# Changing a minibinder against the probable tautomerase YrdN

Target, YrdN from Bacillus subtilis: PLLRFDLIEGRDQSSLKKLLDVAHNVVVEAFDVPQQDRYQIVHEHPENHMIIEDTGLGFNRTKNLVVLSVTSKSRPEEKKQKFYRLLAERLESECGIASTDLIVSIVENDNADWSFGLGEAQFLTGKL

Starting binder, 71 residues: DEDESEEDRDYRRFLELARELRRLAREMDRRGMSVEEKRAFFEEHMGGVGSELIRRHFENYLEDGTLDFFA

The predicted pose of the binder on its target:
Amino acid sequence: PLLRFDLIEGRDQSSLKKLLDVAHNVVVEAFDVPQQDRYQIVHEHPENHMIIEDTGLGFNRTKNLVVLSVTSKSRPEEKKQKFYRLLAERLESECGIASTDLIVSIVENDNADWSFGLGEAQFLTGKL
Amino acid sequence: DEDESEEDRDYRRFLELARELRRLAREMDRRGMSVEEKRAFFEEHMGGVGSELIRRHFENYLEDGTLDFFA
């Protein structure tokens, strides 16, 4: 999966590295991908460039907000639910990020929607 | 031709096994095998595989017919 993190600025490099490592380990465990299937992009923003509310669910966001956009091939509901649960648990226990600061959106695509390089669709050529 | 880490060799082996499992799955589907027949076929052709990840993907294939190792 391709992971795009939108964060409020202010984390030091070690905290950021930990966040990325924890998130990747959850992807590996929940989606059964190899460790080398790792694609992560971090975007940091001034606080006033991120407006993330709670849809009336009754919780508040803090500066530790993590908005995670995931592009992946299709996964069953059960694996997506496992991913959300494990990510919230591990970001809280390992990174001190409250579950109320984590928002995740998944967009699913297919074999034809990936090119890893060389101008080829490696799932269609059979290389992957 | 270069020093390859143990991690790199393990990943290359995983890629080979993933391709092999996809090939076997296409054959099992083409033959219309039952779950029990698929298990026997997998053990016959890949029974020596120690990769837990490959075996989990085989179980996923038995459950829903998919082999999505990546992305």

The site on YrdN consists mostly of loops. It includes the stretch from Phe31 to Tyr39, a largely polar segment from Ser72 to Lys79, and the hydrophobic Trp114, Phe116, Phe123 and Leu128. Every structure here is a prediction, and every binding outcome is inferred from those models without any measurement.

Each candidate is built from, and compared with, the best design so far, called the reference. The first reference is the starting binder, which has no reliable placement on the target.

## Phenylalanine in place of Tyr11

Q: Binder Tyr11, in helix 1, has no assignable contacts. What does removing its hydroxyl do?

A: Predicted affinity is about the same, and the binder's placement stays uncertain. The change is set aside.

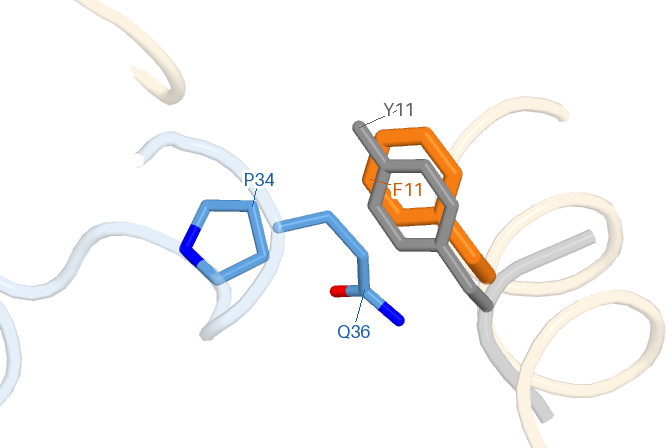
Phenylalanine (orange) in place of binder Tyr11 (gray), with target Pro34 and Gln36 (blue). These views use one predicted model apiece and draw its polar contacts as dashes; the text goes by what most predictions agree on, which may be fewer bonds.

## Tryptophan in place of Asn60

Q: Binder Asn60 lies in helix 3, its partners unknown. How does a large aromatic side chain fare here?

A: It makes no real difference to predicted affinity. No dependable pose emerges, and Asn60 stays.

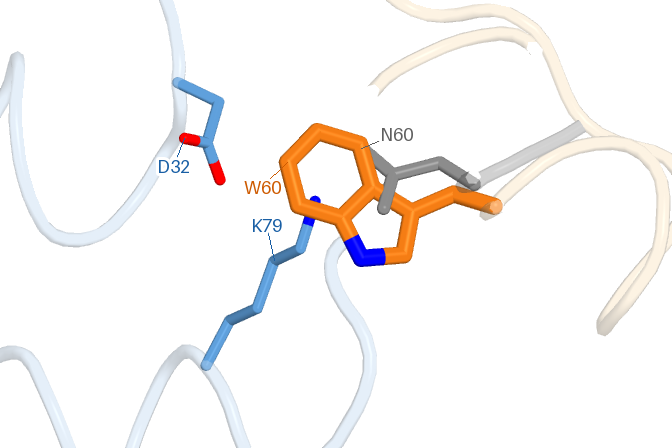
Tryptophan in place of binder Asn60, with target Asp32 and Lys79.

## Threonine in place of Tyr11, tyrosine in place of Ala71

Q: The binder loses a ring in helix 1 and gains one at its final residue, neither position having defined contacts. What follows?

A: Predicted affinity is lower, and both changes are dropped. With the pose still unresolved, contacts cannot explain the loss, and neither change can be singled out.

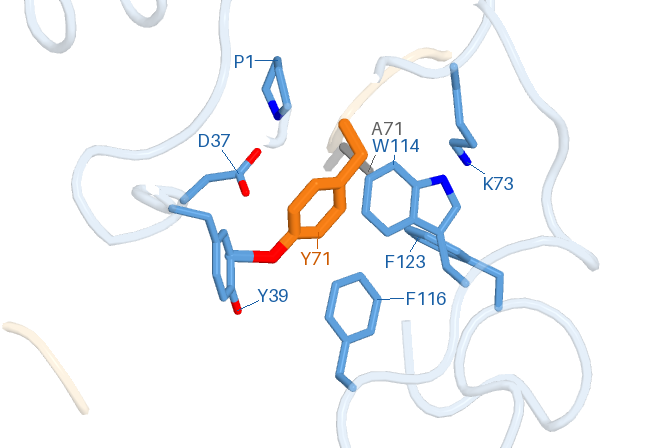
Tyrosine in place of binder Ala71, with target residues including Asp37, Lys73, Trp114 and Phe123.

## Phenylalanine in place of Tyr11, methionine in place of Leu53, valine in place of Ala71

Q: These conservative changes affect the binder's helix 1, helix 3 and terminal loop, all without established partners. What is their joint effect?

A: The candidate matches the reference in predicted affinity and is likewise not reliably placed. None is kept.

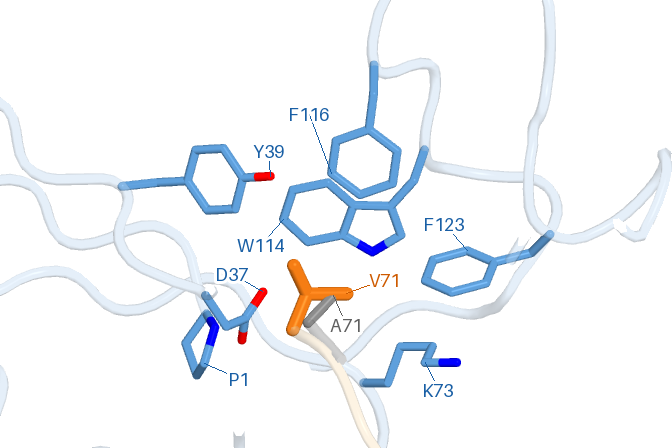
Valine in place of binder Ala71, with target residues including Lys73, Trp114 and Phe123.

## Methionine in place of Phe70

Q: Binder Phe70 sits in the terminal loop, with undetermined contacts. What happens when a flexible chain replaces its ring?

A: Predicted affinity is slightly higher, making this the reference. The binder now has a credible pose, with Met70 against target Asp37, Phe123 and Leu128. Flexibility may help the loop settle in this particular sequence.

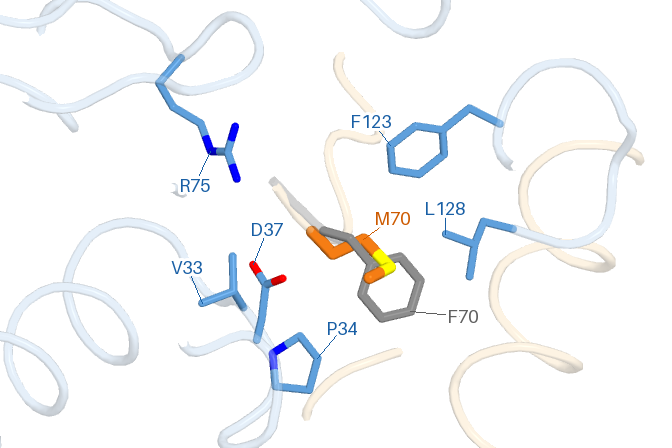
Methionine in place of binder Phe70, with target residues including Asp37, Phe123 and Leu128.

## Phenylalanine in place of Tyr11, alongside Met70

Q: Binder Tyr11 now rests on target Pro34 and Gln36. Does its hydroxyl matter in this pose?

A: Predicted affinity hardly moves, so the reference stands. Phe11 meets the same residues, suggesting that the ring does the packing.

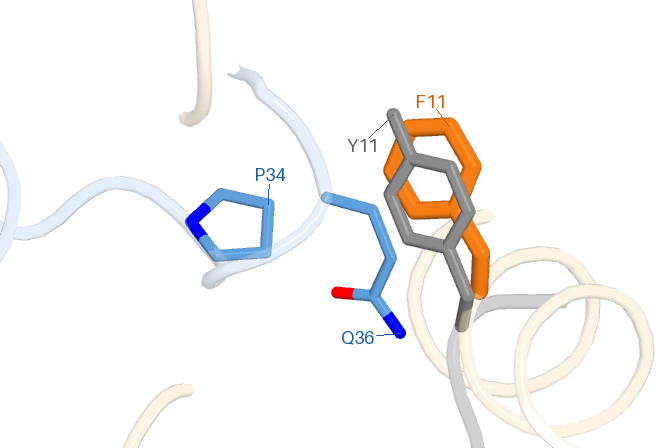
Phenylalanine in place of binder Tyr11, with target Pro34 and Gln36.

## Aspartate in place of Ala71

Q: Binder Ala71 hydrogen-bonds through its backbone to target Asp37 and the Lys73 backbone, and nestles against Lys73, Trp114 and Phe123. How does a negative charge fare?

A: Predicted affinity is roughly unchanged, and Ala71 stays. The pose becomes uncertain, however, perhaps because a carboxylate fits poorly beside the target's Asp37 and aromatic rings.

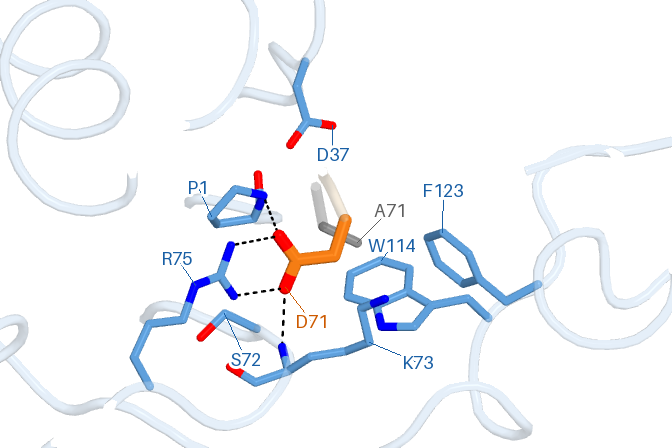
Aspartate in place of binder Ala71, with target residues including Asp37, Lys73 and Trp114.

## Asparagine in place of Asp68, phenylalanine in place of Met70

Q: In the binder's terminal loop, Asp68 only grazes target Phe31, Lys73, Ser74 and Arg75, while Met70 touches target Asp37, Phe123 and Leu128. What does changing both do?

A: The pair is computed to be neutral and is not kept. Asn68 lies against target Lys73, hydrogen-bonds to the Ser74 backbone, and bonds through its own backbone to Arg75. Phe70 adds target Pro34 to its partners. Elsewhere, binder Arg19 reaches target Lys127, while binder Leu15 leaves target Leu128. Gains and losses may cancel.

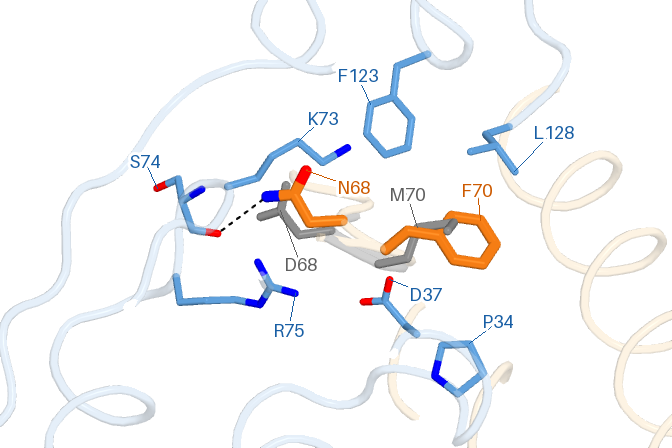
Asparagine and phenylalanine in place of binder Asp68 and Met70, with target residues including Pro34, Ser74 and Phe123.

## Phenylalanine in place of Tyr11, asparagine in place of Asp68

Q: Binder Tyr11 covers target Pro34 and Gln36, and binder Asp68 skims the region around target Ser74. How does this pairing fare with Met70 retained?

A: Predicted affinity is higher, and both changes enter the reference. Phe11 keeps the old contacts, while Asn68 again meets target Lys73 and hydrogen-bonds to Ser74 and Arg75. Since Phe11 alone is neutral, Asn68 is the likely contributor: its amide can donate a hydrogen bond to a backbone carbonyl, which aspartate's carboxylate cannot.

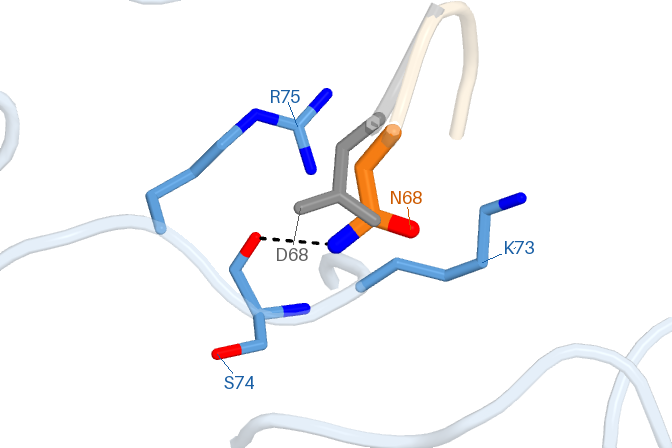
Asparagine in place of binder Asp68, with target Lys73, Ser74 and Arg75.

## Asparagine in place of Glu7

Q: Binder Glu7, in helix 1, hydrogen-bonds to target Gln36 through its backbone only. What does a shorter, neutral side chain do?

A: The change is computed to be slightly favorable and is carried forward. Asn7 keeps that bond, adds another to target Gln36 and sits against it. Pairing the two amides plausibly explains the small gain.

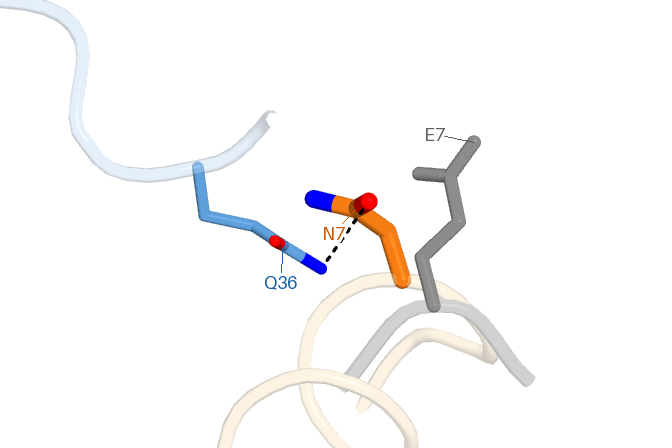
Asparagine in place of binder Glu7, with target Gln36.

## Aspartate in place of Gly48

Q: Binder Gly48, in a loop, makes no lasting contact with the target. Does an acidic side chain alter anything?

A: Predicted affinity stays level, and Gly48 remains. Asp48 also finds no consistent partner, probably because it lies away from the interface.

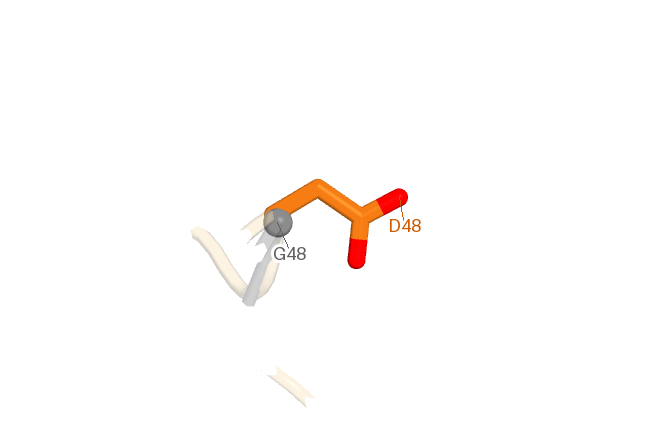
Aspartate in place of binder Gly48, with no target residue near enough to show.

## Phenylalanine in place of Met70

Q: Binder Met70 still touches target Asp37, Phe123 and Leu128. How does the ring fare now that the binder carries Asn7, Phe11 and Asn68?

A: It is computed to be unfavorable, so the reference keeps Met70. Yet Phe70 retains those partners, adds target Pro34, Tyr39 and Phe116, and makes a backbone hydrogen bond to Lys73. The contacts do not explain the loss.

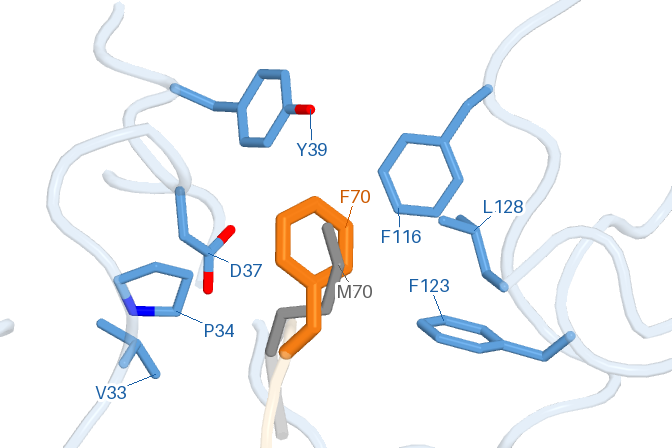
Phenylalanine in place of binder Met70, with target residues including Tyr39, Phe116 and Phe123.

## Asparagine in place of His57, arginine in place of Thr66, phenylalanine in place of Met70

Q: Binder His57, in helix 3, leans on target Asp32 and hydrogen-bonds to its backbone. In the binder's terminal loop, Thr66 has no regular partner, and Met70 meets target Asp37, Phe123 and Leu128. What do the three changes do together?

A: This candidate has higher predicted affinity and becomes the reference. Asn57 keeps the hydrogen bond but loses the packing, Arg66 touches and hydrogen-bonds to target Ser74, and binder Leu53 gains target Val33. Phe70 makes the same broad contacts as in the previous candidate. Since it is unfavorable alone, the gain probably depends on Asn57, Arg66 or both, possibly acting together with the ring.

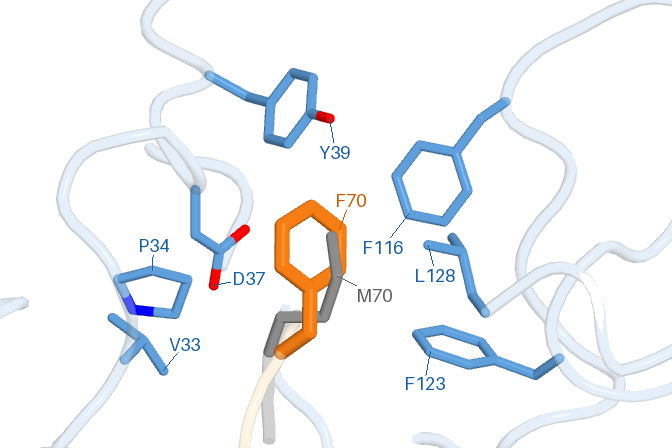
Phenylalanine in place of binder Met70, with target residues including Pro34, Tyr39 and Phe116.

## Tyrosine in place of Phe14

Q: Binder Phe14, in helix 1, rests against target Pro34. What does adding a hydroxyl do?

A: Predicted affinity is slightly higher, and the change is kept. Tyr14 still meets target Pro34, while binder Arg66 gains contact with target Arg75. The hydroxyl has no evident partner, so its effect may be indirect.

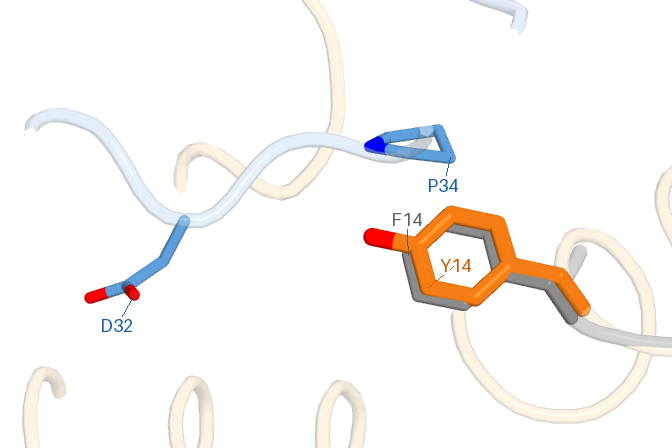
Tyrosine in place of binder Phe14, with target Asp32 and Pro34.

## What YrdN wants from a binder

The best design overall: DEDESENDRDFRRYLELARELRRLAREMDRRGMSVEEKRAFFEEHMGGVGSELIRRNFENYLEDGRLNFFA

It differs from the start by Asn7, Phe11, Tyr14, Asn57, Arg66 and Asn68, with position 70 back at phenylalanine. Its predicted affinity is far higher, though the modelled interface is only moderately confident.

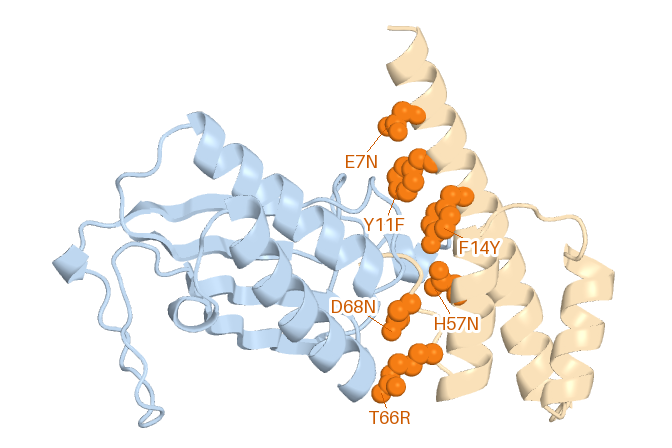
The final complex, with the target pale blue, the binder pale orange and side chains that differ from the start as orange spheres.

Along the binder's helices, the predictions favor aromatic rings at 11 and 14 against target Pro34, and a short amide at 7 beside target Gln36. Binder Leu53, Arg56, Asn57 and Asn60 gather around target Asp32, with Arg56 forming a salt bridge. Binder Leu15, Arg19 and Arg22, never varied, meet the end of the target chain.

In the binder's terminal loop, the predictions favor asparagine at 68, and possibly arginine at 66, for hydrogen bonds around target Ser74. Position 70 takes a hydrophobic side chain against target Phe123 and Leu128, with the choice of methionine or phenylalanine depending on the surrounding sequence. Small Ala71 fits against target Trp114 and Phe123 while its backbone forms hydrogen bonds.

The predictions argue against aspartate at 71, which unsettles the pose, against combining threonine at 11 with tyrosine at 71, and against choosing a side chain merely because it touches more of the target.